The starting design is a 66-residue minibinder set against a DUF6017 domain-containing protein from Lachnospiraceae.

Target: MVKETVDYESLEVTHHDDMRQVDEIVNLIVETVMCKNDKILIASNWYPASLVKKKFLMLTYSHIEYVLHCMRGNTSKVKNIKKHLLAALFNAPSTMNGYYQAEVNHDMPGLVR

Starting design: SSELSDEELIAEFLTNLLGPGIRIEFERDDDGLTFVRVYLPNGSVFEFTNEVFEQLVKFLREIRNQ

Predicted complex (target, then binder):
């Protein structure tokens, strides 16, 4: 178990890291859709599987890019990439919306409109 | 008002998820669909079975009807 997490820490921070994370994201979505359990564990909380599936099937490219953006530079924290990605994907619609709203206000305070 | 075919629904979903640069092939044999193959711009290739395809269609239609 520990050896599998070490393999993810050997990844480079370049486009190769992004490509590997995209592969994991697609695999997680498929695994979630095929999951037969009534509940799925995300960030230490149990959620109805139907809710998780719905959220994952409503993800878009913008959500994927946001998750990849947020994960860049977190190499030292990525010991269980699947659990981390699962939580990030589950929360992406709400966290991405709040993040971009703050960025727009910050980067363009005089041109917010 | 016309419903999307199963393949059109899956193609729309995957394109929305992975970006407009993907290519999608639906492999068929004498018994029907065997797998779906997705080519990413980065060179990665994903394949999923007819069973995964059917589950995706099922859930996507359920979501769109709610």
């Amino acid at each position: 178990m520990v050896k599998e997490t070490v393999d993810y820490e050997s990844l480079e921070v370049t486009h190769h890291d992004d490509m590997r994370q995209v592969d994991e994201i697609v695999n997680l979505i498929v695994e979630t859709v095929m999951c037969k359990n009534d509940k799925i564990l995300i960030a230490s909380n149990w959620y109805p599987a139907s809710l998780v599936k719905k959220k994952f099937l409503m993800l878009t490219y913008s959500h994927i890019e946001y998750v990849l953006h947020c994960m860049r530079g977190n190499t030292s924290k990525v010991k269980n990439i699947k659990k981390h990605l699962l939580a990030a994907l589950f929360n992406a619609p709400s966290t991405m919306n709040g993040y971009y709203q703050a960025e727009v206000n910050h980067d363009m305070p005089g041109l917010v409109r | 008002s016309s419903e999307l075919s199963d393949e059109e629904l899956i193609a729309e979903f995957l394109t929305n998820l992975l970006g407009p640069g993907i290519r999608i092939e639906f492999e068929r044999d004498d018994d029907g669909l065997t797998f779906v193959r997705v080519y990413l711009p980065n060179g990665s290739v994903f394949e999923f079975t007819n069973e995964v395809f059917e589950q995706l269609v099922k859930f996507l239609r359920e979501i769109r009807n709610q």

Every structure described here is a computed model, and every binding outcome is inferred from such models without any measurement.

The binder covers a largely helical, hydrophobic face of the target. From its first helix, Phe13 rests against target Leu57, Leu17 fits among Ile29, Leu59 and Ile64, and Leu18 meets Val26, while Asn16 forms a backbone-to-backbone hydrogen bond with Tyr61. The binder's loop residue Asn42 lies against target Met19, and Phe46, on the third strand, against Asp23 and Val26. Along the second helix, binder Val52, Gln55, Leu56, Phe59, Leu60 and Ile63 span the target from Val30, Val33 and Met34 to Lys53, Lys54, Leu57 and Met58. This design serves as the current lead until a mutant surpasses it.

Changing glutamate 51 to leucine, in the binder's second helix, sharply decreases predicted affinity. The glutamate only grazes target Met34, and the mutant cannot be placed reliably on the target. So slight a contact does not explain the loss, though removing a charge could affect the binder itself.

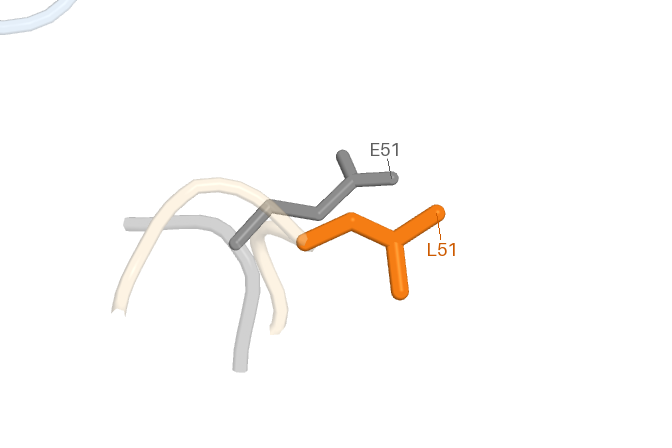
Glutamate 51 to leucine, overlaid on the earlier pose, with the old side chain gray and the new one orange; target residues, blue in these close-ups, are too distant to be drawn here. In every panel, a dashed line is a polar contact in that particular model; the text goes by what most predictions agree on, which may be fewer bonds.

Asparagine 16 to histidine, in the first helix, is predicted to weaken binding greatly, and the mutant's position on the target is uncertain. The hydrogen bond from Asn16 to target Tyr61 uses backbone atoms that histidine also has. The bulkier ring may hinder the close approach that the bond requires.

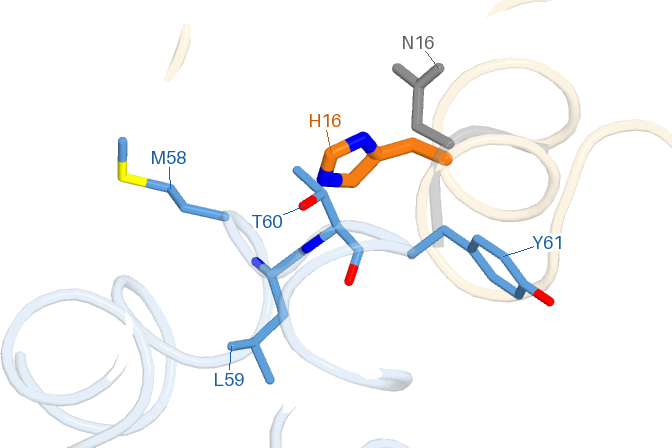
Asparagine 16 to histidine, overlaid on the earlier pose, with target Met58, Leu59, Thr60 and Tyr61.

With leucine 18 changed to tryptophan, predicted affinity falls steeply. This first-helix leucine makes a nonpolar contact with target Val26, whereas the mutant yields no dependable complex. Tryptophan is also hydrophobic, but its rigid double ring is probably too large for the space.

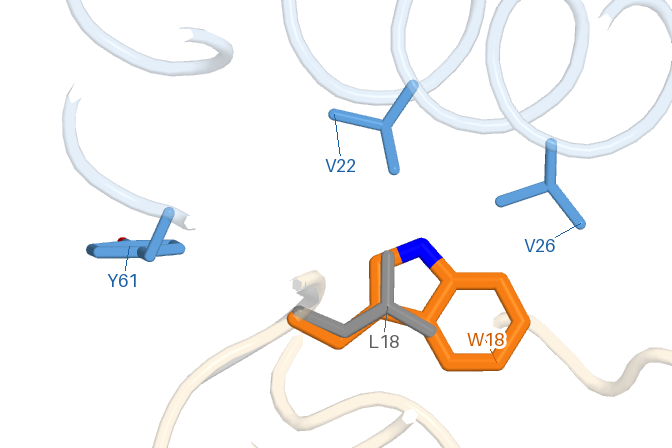
Leucine 18 to tryptophan, overlaid on the earlier pose, with target Val22, Val26 and Tyr61.

Isoleucine 63 to glutamine also brings a large decrease in predicted affinity. Near the end of the second helix, Ile63 nestles against target Lys54, Leu57 and Met58; with glutamine, the binding mode is left in doubt. A polar amide is probably a poor partner for two hydrophobic side chains and a lysine's hydrocarbon stem.

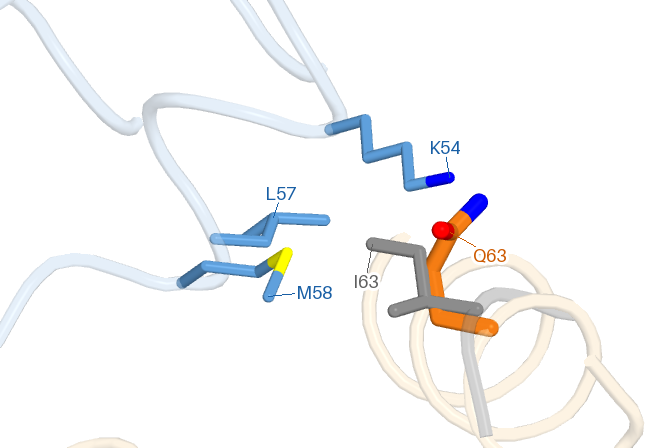
Isoleucine 63 to glutamine, overlaid on the earlier pose, with target Lys54, Leu57 and Met58.

Shortening leucine 17 to valine is predicted to weaken binding severely, leaving no trustworthy arrangement of the two chains. The leucine reaches from the first helix into the cluster of target Ile29, Leu59 and Ile64. Valine may fall short of it, and branching next to the backbone also suits a helix less well.

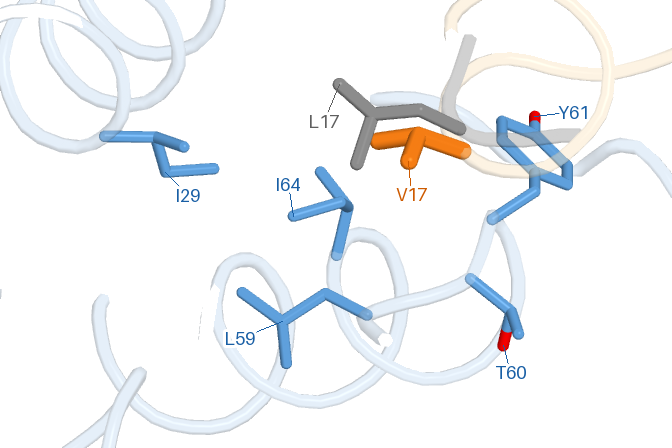
Leucine 17 to valine, with target Ile29, Leu59, Thr60, Tyr61 and Ile64.

Enlarging leucine 17 to phenylalanine likewise decreases predicted affinity by a wide margin. Again the complex cannot be modelled with confidence. Since both a smaller and a larger hydrophobic residue fare badly, the space among target Ile29, Leu59 and Ile64 appears to select for shape.

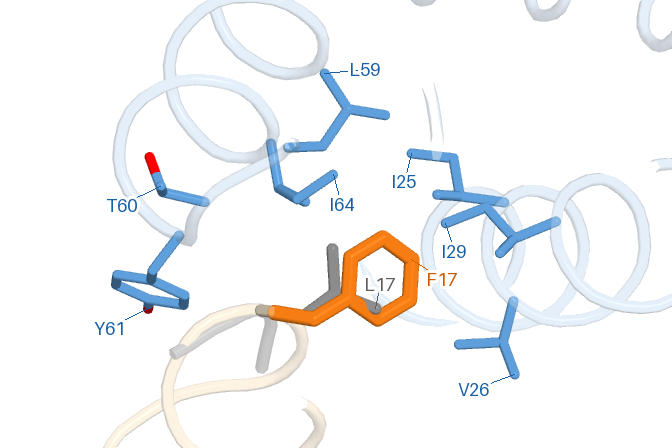
Leucine 17 to phenylalanine, overlaid on the earlier pose, with target Ile25, Val26, Ile29, Leu59, Thr60, Tyr61 and Ile64.

For leucine 17 to glutamine, the prediction is much weaker binding, with no settled placement on the target. Glutamine is near leucine in size, but the nonpolar cluster offers its amide little to replace lost water. Together, the mutations here suggest a need for both leucine's shape and its hydrophobicity.

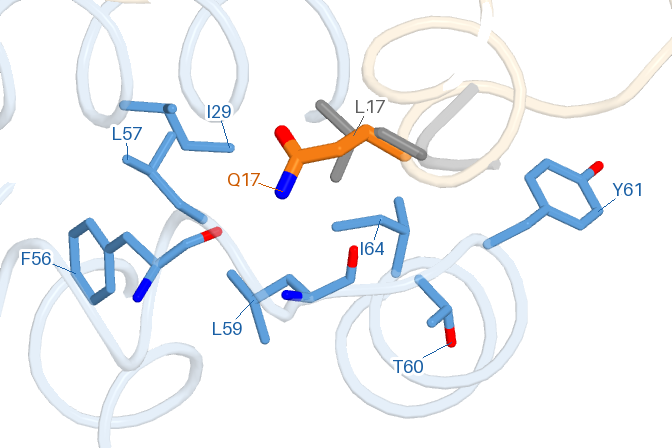
Leucine 17 to glutamine, overlaid on the earlier pose, with target Ile29, Phe56, Leu57, Leu59, Thr60, Tyr61 and Ile64.

Phenylalanine 13 to leucine, in the first helix, strongly decreases predicted affinity. Both residues lie against target Leu57, so the contacts alone do not account for the result. The broader ring may cover Leu57 more fully or help brace the binder's own helices.

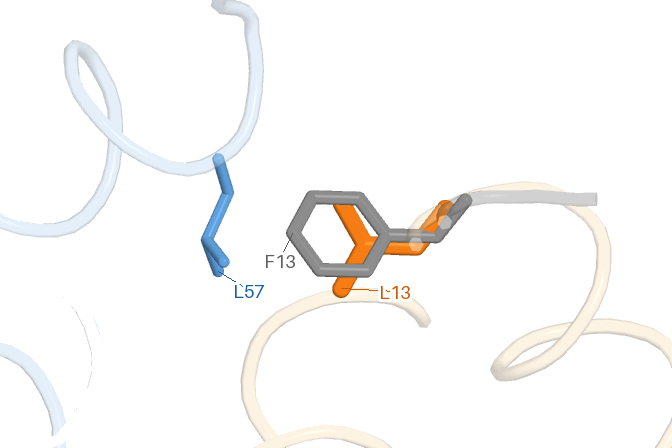
Phenylalanine 13 to leucine, with target Leu57.

Leucine 60 to tyrosine, in the second helix, is predicted to strengthen binding. The leucine sits firmly against target Leu57, yet the tyrosine only brushes it, so direct contact does not explain the gain. The ring might instead support the binder's fold. This mutant becomes the current lead, and Tyr60 is carried forward.

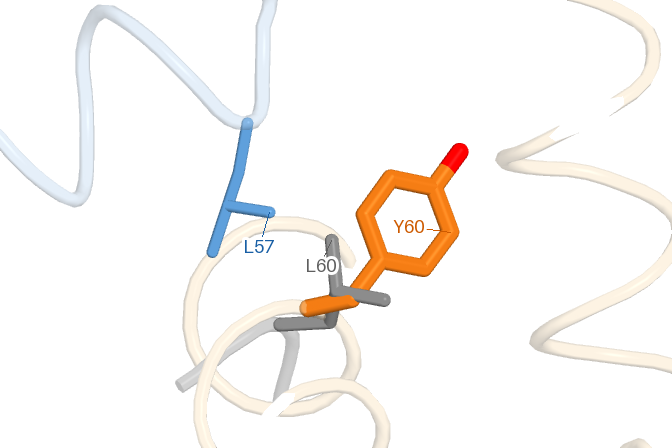
Leucine 60 to tyrosine, with target Leu57.

Predicted affinity decreases relative to the new lead when valine 52 is changed to glutamine. From the second helix, valine touches target Val30 and Met34, while glutamine retains only Met34. Binder Ser44 gains a hydrogen bond to target Asp23, but this apparently cannot offset the lost hydrophobic contact.

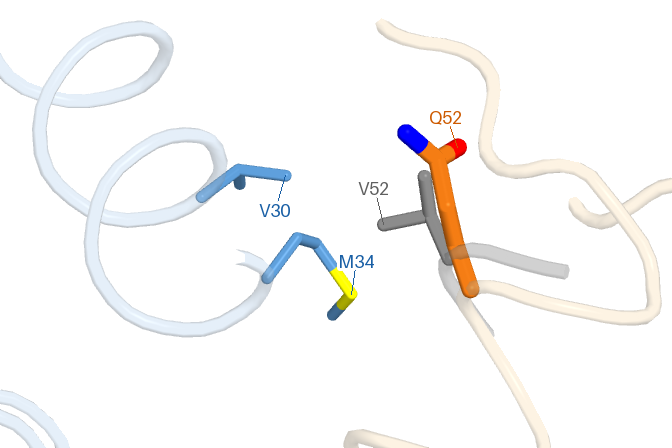
Valine 52 to glutamine, with target Val30 and Met34.

Glutamine 66 to isoleucine, at the binder's C-terminus, is predicted to weaken binding. The glutamine has a glancing contact with target Lys54, and the isoleucine finds no lasting partner. With so little contact the cause is unclear, although an exposed chain end generally suits a polar residue.

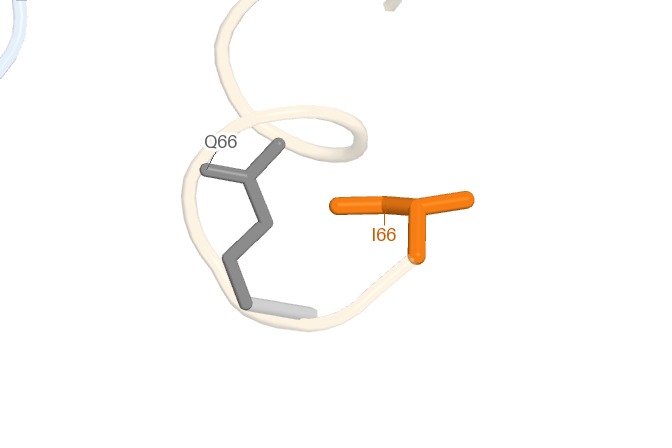
Glutamine 66 to isoleucine, with the old binder overlaid on the new pose and no target residue near enough to draw.

Changing leucine 40 to proline, in the second strand, causes a large drop in predicted affinity. A faint contact with target Val22 disappears and the binder shifts, so that its Phe46 leaves target Asp23 while its Ser44 forms a hydrogen bond to that residue. Proline lacks a backbone amide hydrogen and may distort the sheet that positions Phe46.

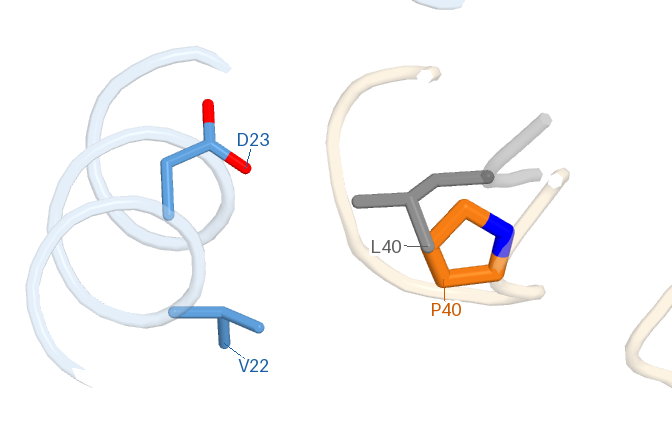
Leucine 40 to proline, with target Val22 and Asp23.

With phenylalanine 59 changed to leucine, predicted affinity increases. The smaller side chain keeps target Lys53 and Leu57 but gives up Val33. Binder Gln55, one turn back along the second helix, now rests against Val33 and forms a hydrogen bond to its backbone, suggesting that removing the ring lets it approach. The mutant becomes the current lead, carrying both Leu59 and Tyr60.

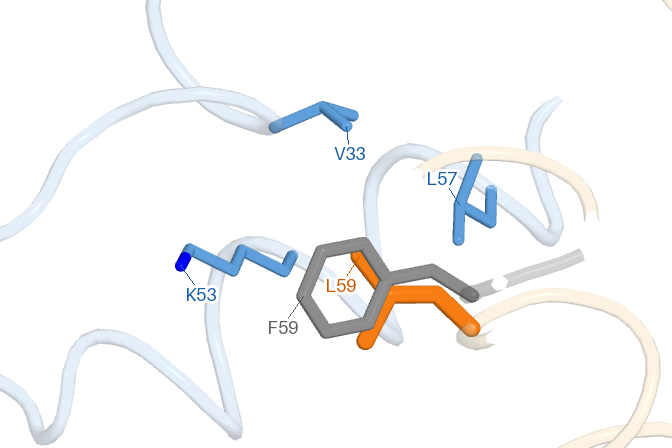
Phenylalanine 59 to leucine, with target Val33, Lys53 and Leu57.

Asparagine 42 to serine leaves predicted affinity about level with this lead, which is retained. Either small polar residue lies against target Met19 from the binder's loop, so the contact does not seem to require asparagine's amide.

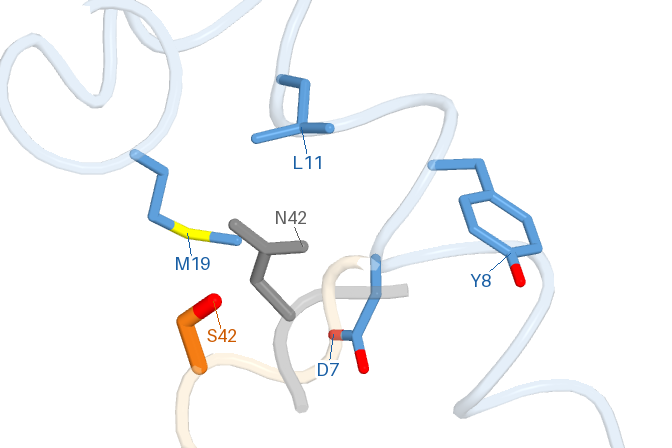
Asparagine 42 to serine, with target Asp7, Tyr8, Leu11 and Met19.

Phenylalanine 48 to methionine, in the third strand, makes little difference to predicted binding and is not adopted. In the current lead the ring covers target Val26 and Val30, whereas methionine only skims Val30. The full aromatic contact appears dispensable, at least when another nonpolar residue takes its place.

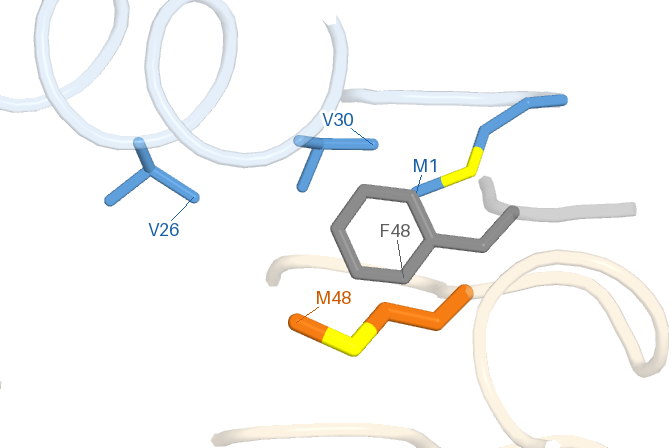
Phenylalanine 48 to methionine, with target Met1, Val26 and Val30.

Predicted affinity holds steady when proline 41 is changed to tyrosine, and the lead keeps its proline. Neither residue makes a persistent contact with the target from this loop position, which probably explains why such different side chains fare alike.

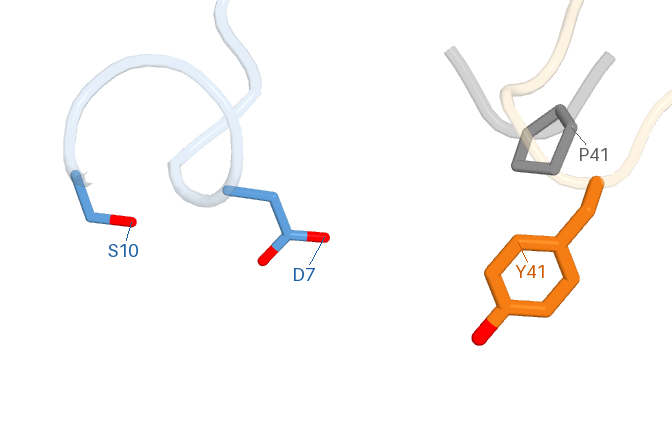
Proline 41 to tyrosine, with target Asp7 and Ser10.

Asparagine 42 to tryptophan is predicted to leave binding much as it is, so the lead stands. The large ring keeps the contact with target Met19 and extends to Val22. As serine, asparagine and tryptophan all perform similarly, this loop seems to have room to spare and little to gain from filling it.

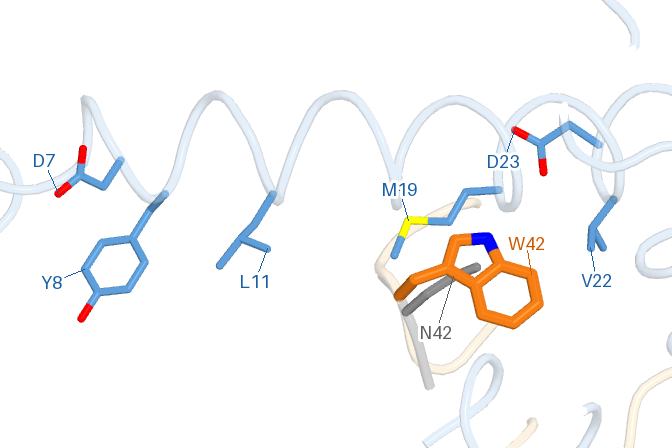
Asparagine 42 to tryptophan, with target Asp7, Tyr8, Leu11, Met19, Val22 and Asp23.

Changing phenylalanine 46 to leucine has no appreciable effect on predicted affinity, and the mutation is set aside. Leucine meets the same target residues, Asp23 and Val26, from the third strand. A medium-sized hydrophobic group appears to be enough here.

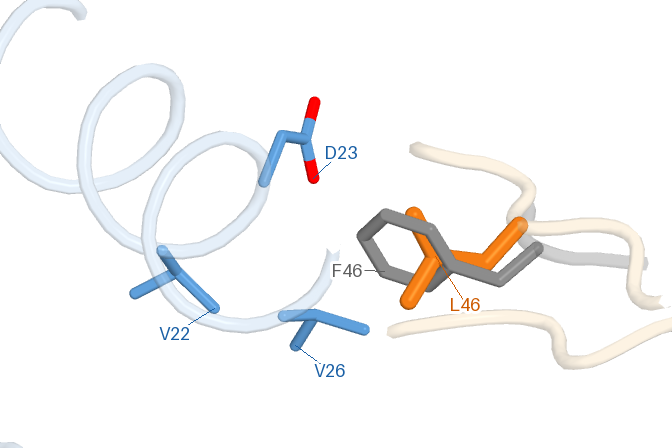
Phenylalanine 46 to leucine, with target Val22, Asp23 and Val26.

Isoleucine 63 to leucine leaves predicted affinity essentially unchanged, and the lead retains isoleucine. Both isomers lie against target Lys54, Leu57 and Met58. Set beside the large loss with glutamine in the starting design, this suggests that the site depends more on hydrophobicity than on exact branching.

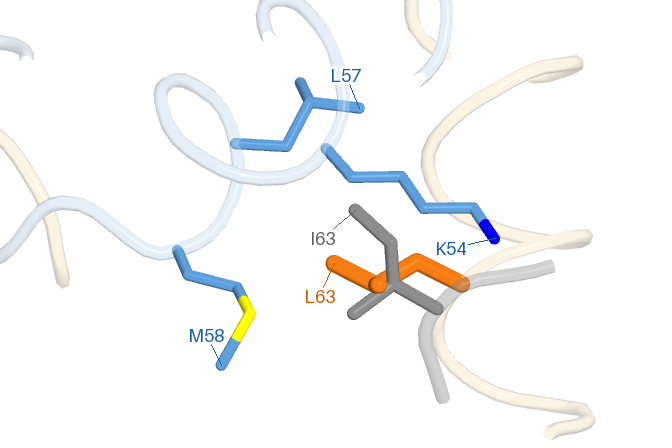
Isoleucine 63 to leucine, with target Lys54, Leu57 and Met58.

The best design overall combines leucine 60 to tyrosine with phenylalanine 59 to leucine. It is predicted to bind far more strongly than the starting design, and its interface is modelled with confidence.

Final design: SSELSDEELIAEFLTNLLGPGIRIEFERDDDGLTFVRVYLPNGSVFEFTNEVFEQLVKLYREIRNQ

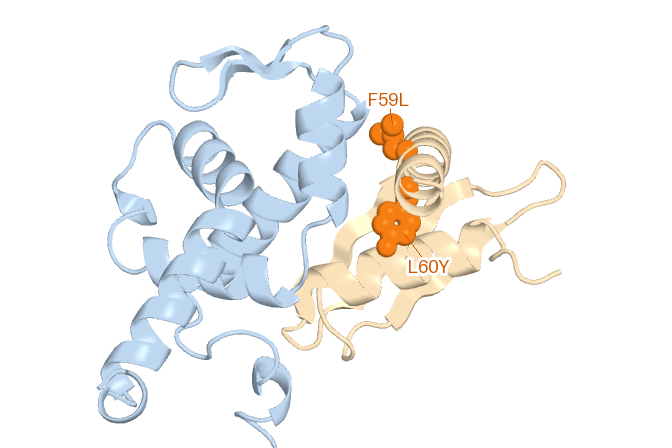
The whole final complex, with the target pale blue, the binder pale orange and the side chains that differ from the start as orange spheres.

For this target, the predictions favor a closely fitted hydrophobic surface supported by hydrogen bonds to the target's backbone. The binder's first helix is the most demanding part. It calls for leucine at 17 among target Ile29, Leu59 and Ile64, phenylalanine over leucine at 13 against Leu57, and leucine over tryptophan at 18. Asparagine is preferred to histidine at 16, and in the final model the backbones of both Asn16 and Leu17 form hydrogen bonds with target Tyr61.

On the second helix, the predictions favor valine at 52 against target Val30 and Met34, and isoleucine or leucine at 63 against Lys54, Leu57 and Met58. Leucine at 59 seems to leave room for binder Gln55 to reach the backbone of target Val33, and tyrosine is favored at 60 despite little direct contact. The sheet side is more tolerant, accepting leucine at 46 or methionine at 48, and loop positions 41 and 42 accept very different side chains.

The changes to avoid, by these predictions, are polar residues at 17, 52 or 63, a different size at 17, proline in the strand at 40, and hydrophobic replacements for the peripheral Glu51 and Gln66.